The target was a BolA-like protein, possibly a single domain of it. Its binding site comprised a helical face, the loop that follows it and a neighbouring strand, bordered by a histidine-rich segment.

Target sequence: MSVARGVYSARIREKLTQALNPSRLVLIDESHKHAGHREDSGLGETHFRLEIVSSSFEGERLVARHRKVYDILKEELEERVHALSLSTRTPEEAPEEAPEEAPKEAPQKGTE

Starting design, a 123-residue nanobody (VHH): QVQLVETGGGLVQPGGSLRLSCTASGFISELSTMNWVRQAPGKGLEWLSRILVINDITKYADSVKGRFTISRDNAKNTLYLQMNSLQPDDTAVYFCARSSLYGSVDVDAMDSWGQGTQVTVSS

This is the structural model for those sequences.
């Protein structure tokens, strides 16, 4: 599993999906690359690489796109996340081979 | 090139308060993080708090959470640290420092530093 899977990772994915409806969303926990940092409690989820492709960025300059992401993730950045490495693109700007990132789970739990 | 100058240090009794200021000369990009870091006598650098210039989101080290407050005034190009309930082990030289967004809390990634201001908490 190359994708981040902790509590904060789940929150980040849900919030970004709801707010930006991305065609691609890649979230990688890079906390191990900062293992000597005193704020690293050994539990991870302090440093993320985040790649987002969304049409919601159309017409926006880079700083405005980054501000939007930081505003969405305010609580996570206050509570746990030290830093984000962001790539924010429109579908027209994205490389052709983007991995599929679709919320396959329409919430239709079977026992209703 | 940004120059940072800290002021507001001094001698204070236990339980007291101080407010530190850090005035920047030159441009601070919205893609910057401003930090407070301290160094106690004979010890290494301890990161305390950061504020993101892009939208003022803050984060604190556990050792100071609830007692210290970081803020900034964009119009004055000034960063503040309000320090309450000071105790003798808060005695240190306090620095402000700038980094990029990704390097925000990593002291090795800070690319501009002030000269520091001494805070001494003693009865």
């Amino acid at each position: 599993m190359s994708v981040a899977r902790g509590v904060y990772s789940a929150r980040i994915r849900e919030k970004l999906t709801q707010a930006l409806n991305p065609s691609r969303l890649v979230l990688i926990d890079e906390s191990h690359k900062h293992a000597g940092h005193r704020e690293d409690s050994g539990l991870g989820e302090t440093h993320f690489r985040l790649e987002i492709v969304s049409s919601s960025f159309e017409g926006e300059r880079l700083v405005a796109r980054h501000r939007k992401v930081y505003d969405i993730l305010k609580e996570e950045l206050e509570e746990r996340v030290h830093a984000l490495s962001l790539s924010t693109r429109t579908p027209e700007e994205a490389p052709e081979e983007a991995p599929e990132e679709a919320p396959k789970e329409a919430p239709q739990k079977g026992t209703e | 090139q940004v120059q940072l100058v800290e002021t507001g240090g001094g001698l204070v009794q236990p339980g007291g308060s101080l407010r530190l200021s850090c005035t920047a000369s030159g441009f601070i990009s919205e893609l910057s993080t401003m930090n407070w870091v301290r160094q106690a006598p004979g010890k290494g650098l301890e990161w305390l708090s950061r504020i993101l210039v892009i939208n003022d989101i803050t984060k604190y080290a556990d050792s100071v959470k609830g007692r210290f407050t970081i803020s900034r005034d964009n119009a004055k190009n000034t960063l503040y640290l309000q320090m309450n309930s000071l105790q003798p082990d808060d005695t240190a030289v306090y620095f402000c420092a700038r980094s990029s967004l990704y390097g925000s809390v990593d002291v090795d990634a800070m690319d501009s530093w002030g000269q520091g201001t001494q805070v001494t908490v003693s009865s």

Residues were numbered sequentially along each chain, not by an antibody scheme. Of the binder's three recognition loops, CDR1 met one end of the helical face, CDR2 ran along that face into the following loop, and CDR3 reached the strand and the histidines. All structures and effects on binding were computed rather than measured. Each round edited the working design, meaning the best design up to that point.

## Round 1: R50H, I57W and Y102V

In CDR2, R50 hydrogen-bonded to the backbone of target L77, V81 and H82, and I57 lay against target K74 and L77. In CDR3, Y102 hydrogen-bonded to target E30 and rested on target H34, L84 and S85. Compared with the working design, the three edits were predicted to reduce affinity sharply. No reliable bound structure emerged, and the loss could not be assigned to any one edit.

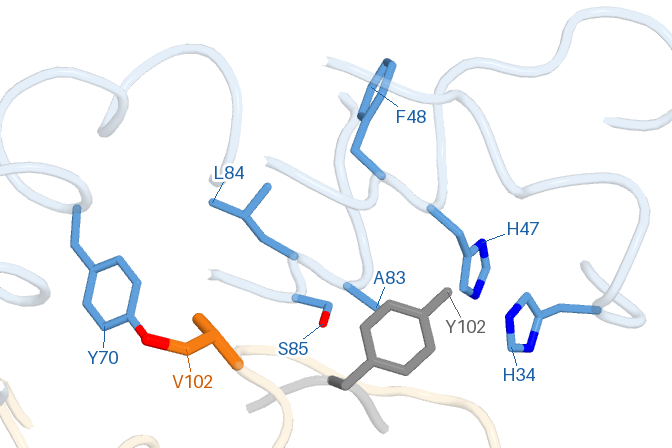
Y102V with target H34, Y70, L84 and S85; in the close-ups, the old side chain is gray, the new one orange and target residues blue. These views use one predicted model apiece and draw its polar contacts as dashes; the description keeps to bonds found in a majority of the models.

## Round 2: I54L, I57L and Y102W

Binder I54 sat against target H66, R67 and Y70, with its backbone hydrogen-bonded to R67. Binder I57 covered target K74 and L77, and Y102 lay on the target strand. The prediction: a far worse binder. The variant could not be placed with confidence. All three edits kept the general character of their side chains, so altered shape or bulk may have been responsible.

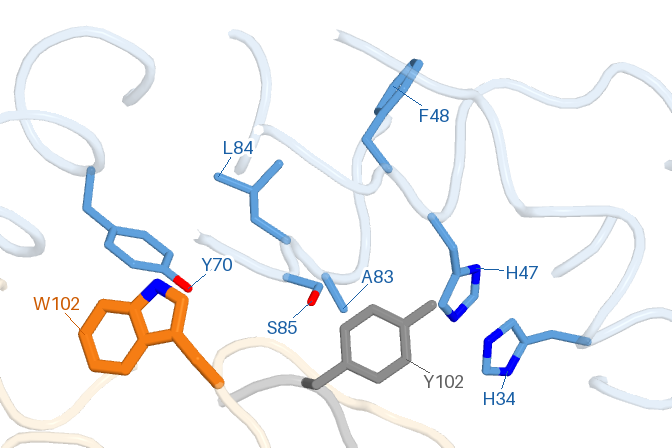
Y102W, overlaid on the working design's pose, with target H34, L84 and S85.

## Round 3: R50L and Y102Q

These edits replaced the binder arginine bonded to the target backbone and the tyrosine contacting target E30, H34, L84 and S85. Introduced into the working design, they produced a large loss in predicted binding. The model gave no dependable contacts. A leucine side chain cannot form hydrogen bonds, which offered one explanation, although the pair did not separate the two effects.

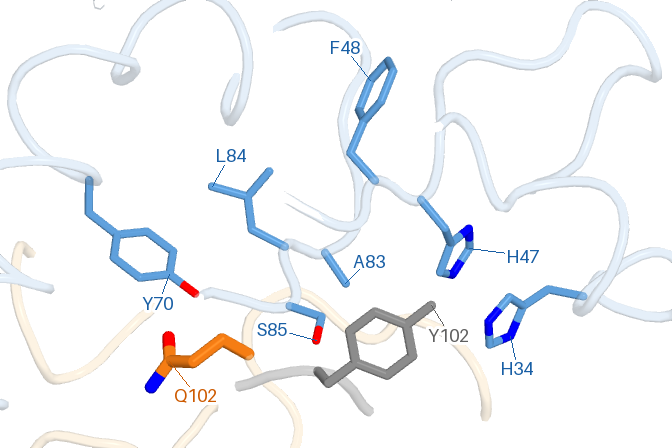
Y102Q, overlaid on the working design's pose, with target H34, L84 and S85.

## Round 4: L31G and R50N

In CDR1, L31 touched target V63, while R50 in CDR2 bridged target L77, V81 and H82. The variant built with both edits was modelled as much the weaker binder. Its position on the target was uncertain. Glycine removed a hydrophobic side chain, and asparagine was probably too short to replace arginine; either could have contributed.

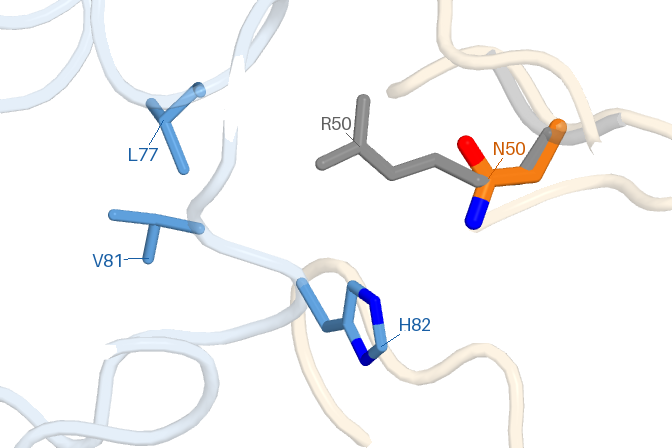
R50N, overlaid on the working design's pose, with target L77, V81 and H82.

## Round 5: R50S

A small hydroxyl side chain replaced the binder arginine that reached the backbone of target L77, V81 and H82. This single edit was predicted to reduce affinity greatly, and it left no well-defined complex. Arginine's long chain ends in several hydrogen-bond donors, which likely suited backbone carbonyls exposed where the target helix gives way to a loop.

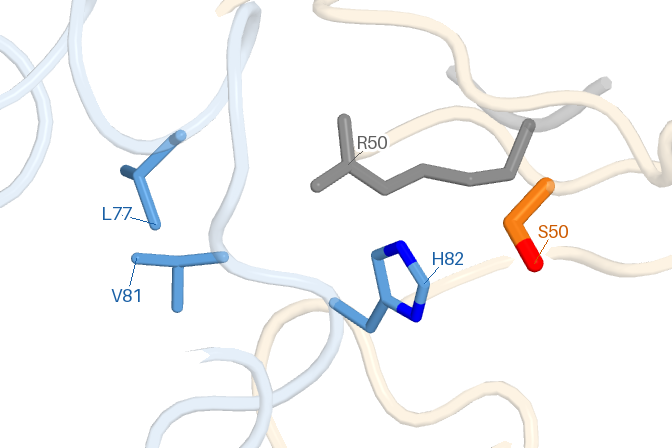
R50S with target L77, V81 and H82.

## Round 6: R50L

Leucine put a nonpolar side chain where binder R50 had bonded to the same stretch of target backbone. The computed result: a far worse binder, with no trustworthy placement. R50L alone was thus enough to produce a loss like that in round 3. Hydrophobic bulk apparently could not stand in for arginine's hydrogen bonds.

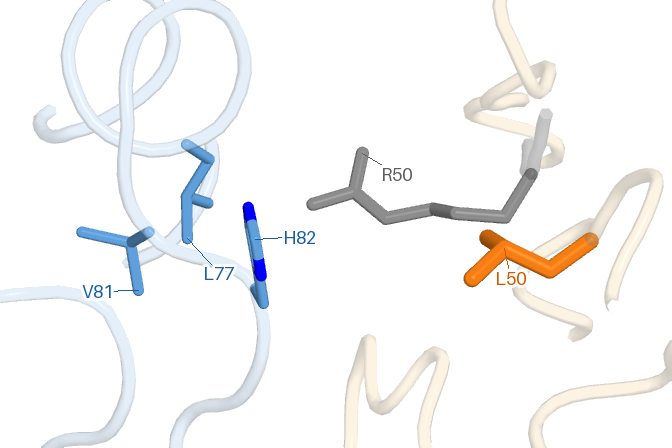
R50L with target L77, V81 and H82.

## Round 7: R50W, T58Y and L101I

Binder R50 held the target backbone, T58 in CDR2 grazed target L77 and E78, and L101 in CDR3 leaned on target Y70. Together, the edits produced a large loss in modelled binding. No convincing complex was obtained. Removal of R50 was a plausible cause given the single edits there, but the other two effects remained unresolved.

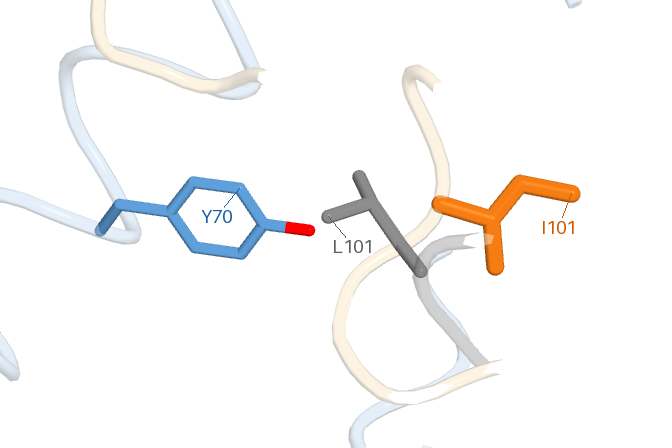
L101I with target Y70.

## Round 8: T58N

Binder T58 lay at the edge of the interface, in marginal contact with target L77 and E78. The T58N variant was predicted to be by far the weaker binder. N58 made the same faint contacts, so these did not explain the result. The branched threonine may have supported the local shape of CDR2.

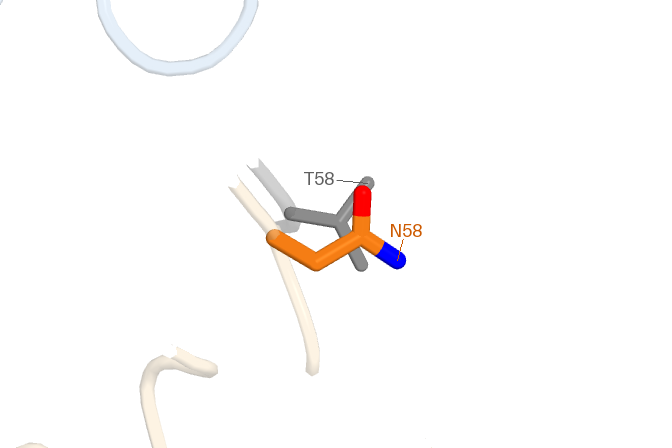
T58N, with no target residue near enough to be drawn.

## Round 9: I57Q and T58Y

Binder I57 rested on target K74 and L77, and its neighbour T58 only brushed target L77 and E78. The two edits were predicted to lower affinity substantially, and the binding mode was unresolved. Polar glutamine may have suited the nonpolar patch poorly, or replacing T58 may again have been costly. The starting sequence remained the working design.

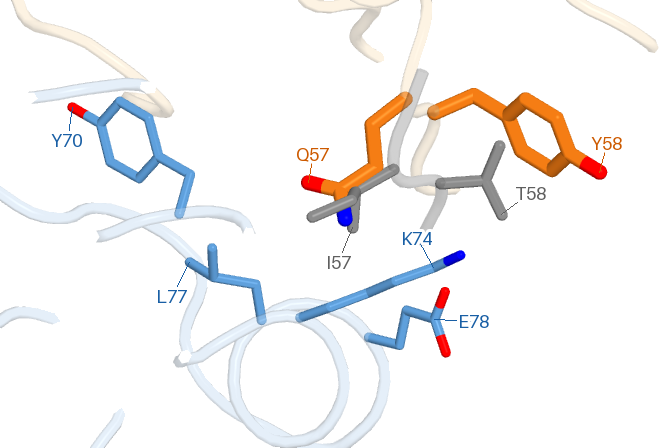
I57Q and T58Y with target Y70, K74, L77 and E78.

## Round 10: Y102D and G103S

In CDR3, Y102 contacted target E30, H34, L84 and S85, whereas G103 had no persistent partner. The prediction: a better binder. Both edits were carried forward.

D102 kept only the contact with target S85, and S103 skimmed target A83. Elsewhere, binder W47 gained contact with target H82, binder I57 with target E78, and binder D106 with target H34. The benefit may therefore have come from a resettling of the wider interface, and neither edit could be credited alone.

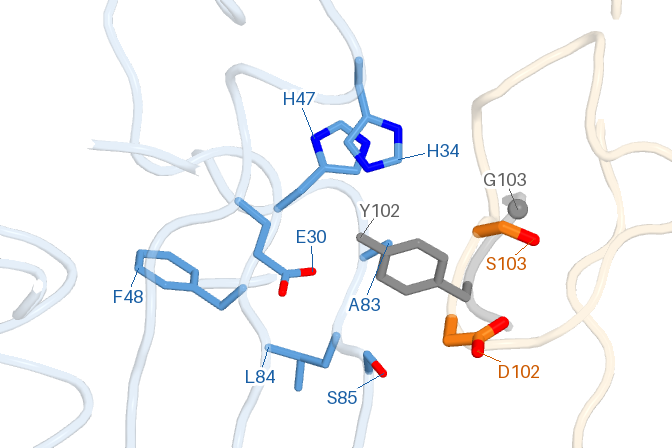
Y102D and G103S with target E30, H34, A83, L84 and S85.

## Round 11: N55M, D102K and D106S

In CDR2, N55 hydrogen-bonded to target D71. In CDR3, D102 touched target S85, and D106 hydrogen-bonded to target H34 and H47. Introduced into the working design, the edits produced a large loss in predicted binding.

M55 lay against target R67, Y70 and D71 without the hydrogen bond. K102 only grazed target L84 and S85, as S106 did target H37. CDR2 also exchanged contacts with target H66 and E78 for new ones with Y70 and K74. Lost polar pairings and the charge reversal at binder position 102 were both plausible causes.

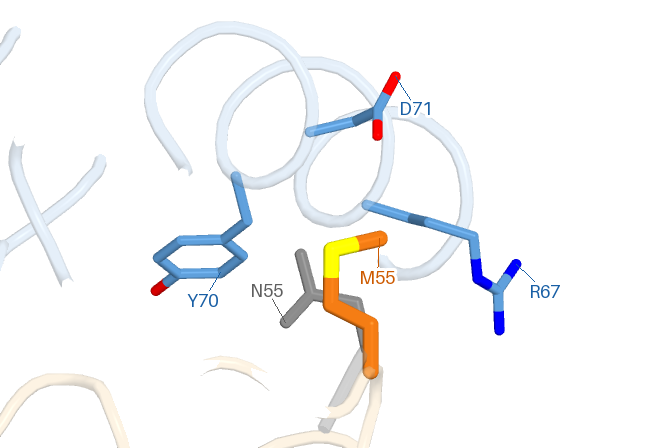
N55M with target R67, Y70 and D71.

## Round 12: N55D and S104G

Binder N55 hydrogen-bonded to target D71, and S104 in CDR3 to the backbone of target H82. The variant carrying both edits was computed to be much the weaker binder. D55 placed a negative charge beside target D71, and G104 scarcely reached target A83. Binder I57 traded target E78 for Y70, and binder D106 lost its bond to target H47. Repulsion between the neighbouring carboxylates was a likely cause, though this round alone did not isolate it.

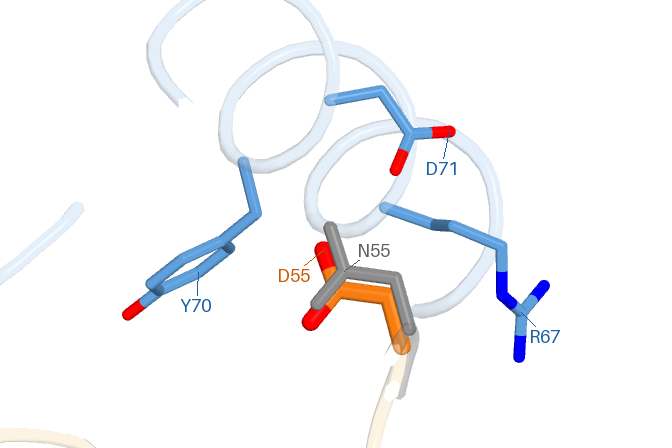
N55D with target R67, Y70 and D71.

## Round 13: N55H, V105S and D106S

Binder N55 paired with target D71. In CDR3, V105 lay against target H37 and H82, and D106 bonded to target H34 and H47. These edits were predicted to reduce affinity steeply. H55 still hydrogen-bonded to target D71, but S105 hardly met target H82 and S106 had no lasting contact. This suggested a loosened CDR3, although a cost from the larger histidine could not be excluded.

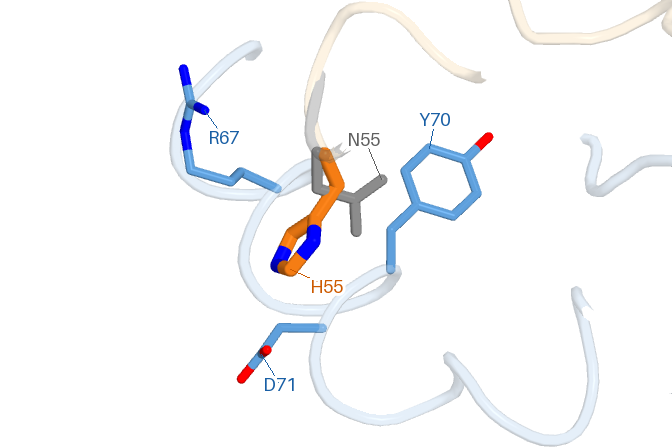
N55H with target R67, Y70 and D71.

## Round 14: N55R and D106P

Both edits replaced hydrogen-bonding binder residues: N55, the partner of target D71, and D106, the partner of target H34 and H47. The modelled result: a worse binder, by a smaller margin than the earlier losses.

R55 formed a salt bridge with target D71 but also approached the positively charged target R67. P106 touched target H34 without hydrogen bonding. Binder I54 and S104 lost their hydrogen bonds, while L52 and I57 gained packing. Repulsion and the altered polar contacts may have outweighed the salt bridge.

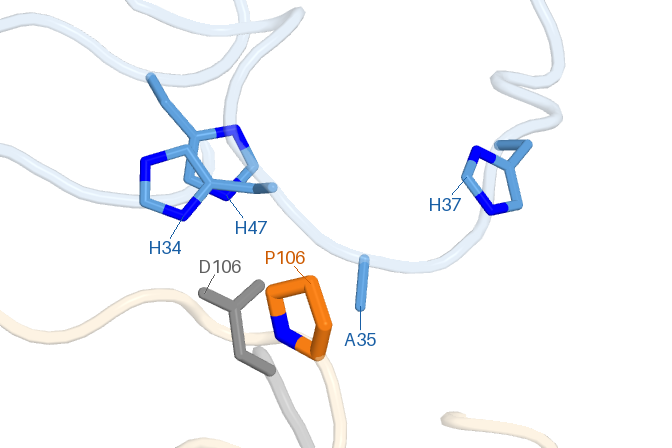
D106P with target H34, A35, H37 and H47.

## Round 15: S104G

Binder S104 hydrogen-bonded to the backbone of target H82. Introduced alone into the working design from round 10, S104G produced a gain in predicted binding and was retained.

G104 only brushed target H82 and A83. Binder L31 lost contact with target V63, and binder D106 its bond to target H47. The contacts did not explain the gain; glycine may have allowed CDR3 a less strained conformation. Because the round 12 variant differed from this one only by N55D, its loss could now be traced to that edit.

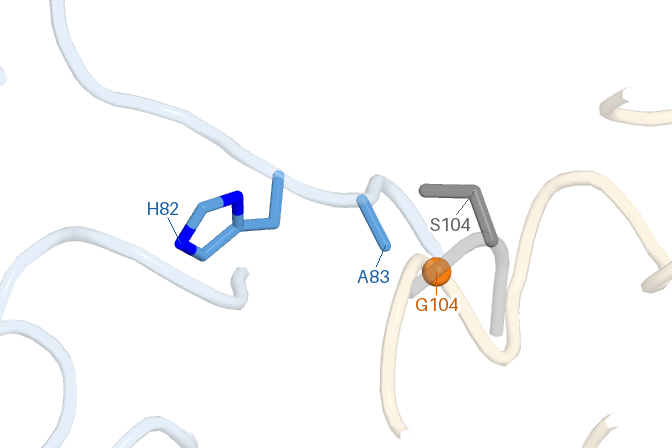
S104G with target H82 and A83.

## Round 16: I54Y

Binder I54 fitted against target H66, R67 and Y70 and made a backbone hydrogen bond to R67. Built from the working design, the I54Y variant was predicted to be the weaker binder.

Y54 touched target R67 and hydrogen-bonded to target D71, but gave up H66, Y70 and the backbone bond. Although binder L31 and L101 gained contacts, W47 lost target R38 and R50 lost its bond to target H82. The larger ring probably fitted the helix less well and displaced the surrounding interface.

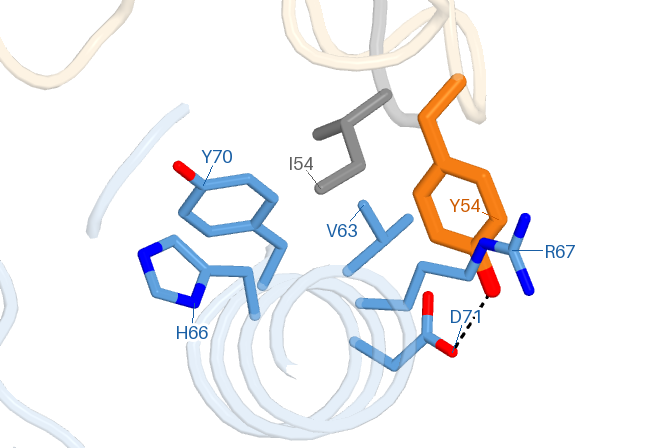
I54Y with target V63, H66, R67, Y70 and D71.

## Round 17: I57V, L101I and V105L

Binder I57 contacted target K74, L77 and E78, L101 rested on target Y70, and V105 lay against target R38 and H82. Compared with the working design, the three edits were predicted to enhance affinity, and all were kept.

Each new side chain retained the same partners. Binder N55 and K59 gained hydrogen bonds to the backbone of target Y70 and E79, respectively. Binder W47, K59 and D102 lost their respective packing against target H82, V81 and S85. Small changes in aliphatic shape may have seated CDR2 better, but no edit was isolated.

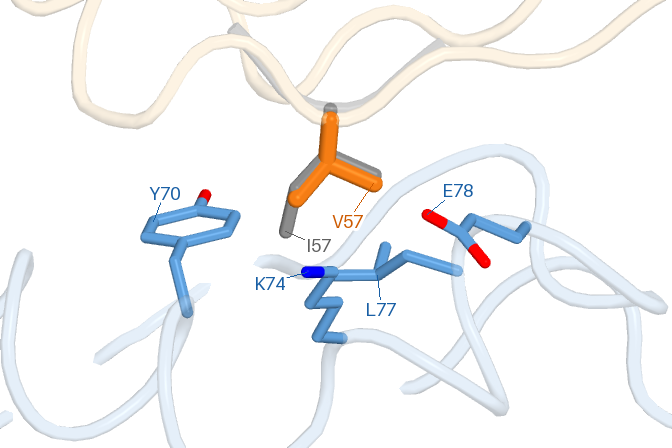
I57V with target Y70, K74, L77 and E78.

## The resulting design

The best design combined I57V, L101I, Y102D, G103S, S104G and V105L. It was predicted to bind far better than the starting design, and its interface was modelled with confidence.

Final sequence: QVQLVETGGGLVQPGGSLRLSCTASGFISELSTMNWVRQAPGKGLEWLSRILVINDVTKYADSVKGRFTISRDNAKNTLYLQMNSLQPDDTAVYFCARSSIDSGLDVDAMDSWGQGTQVTVSS

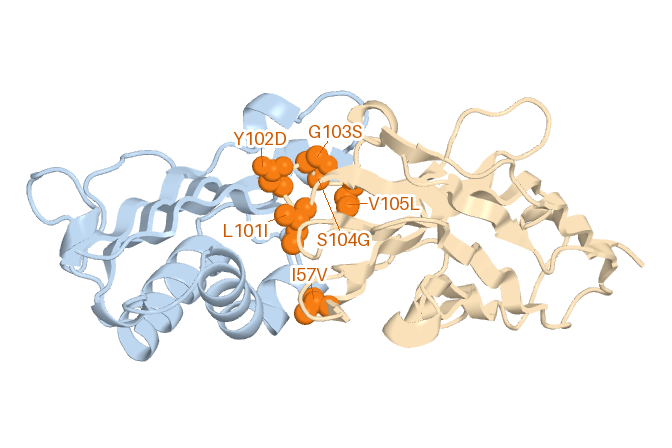
The whole final complex, with the target pale blue, the binder pale orange and side chains that differ from the start as orange spheres.

The predictions favored an interface carried mainly by CDR2. The clearest preference was for arginine at binder position 50, bonded to the backbone of target L77, V81 and H82. Binder L52, I54 and V57 supplied aliphatic packing along the target helix, and the small, neutral N55 paired with target D71. On either side, binder E30 formed a salt bridge with target R67 and binder K59 engaged target E79, R80 and H82, though these two and L52 were never varied.

In CDR3, the predictions favored aliphatic side chains at 101 and 105, facing target Y70 and target R38 and H82, respectively. They also favored glycine at 104 and the D102 and S103 pair. They disfavored replacing binder R50, a negative charge at 55, a bulky tyrosine at 54 and asparagine in place of T58. Larger side chains at 55, polar ones at 57 or 105, and replacements of D106 also accompanied predicted losses, but were tested only alongside other edits.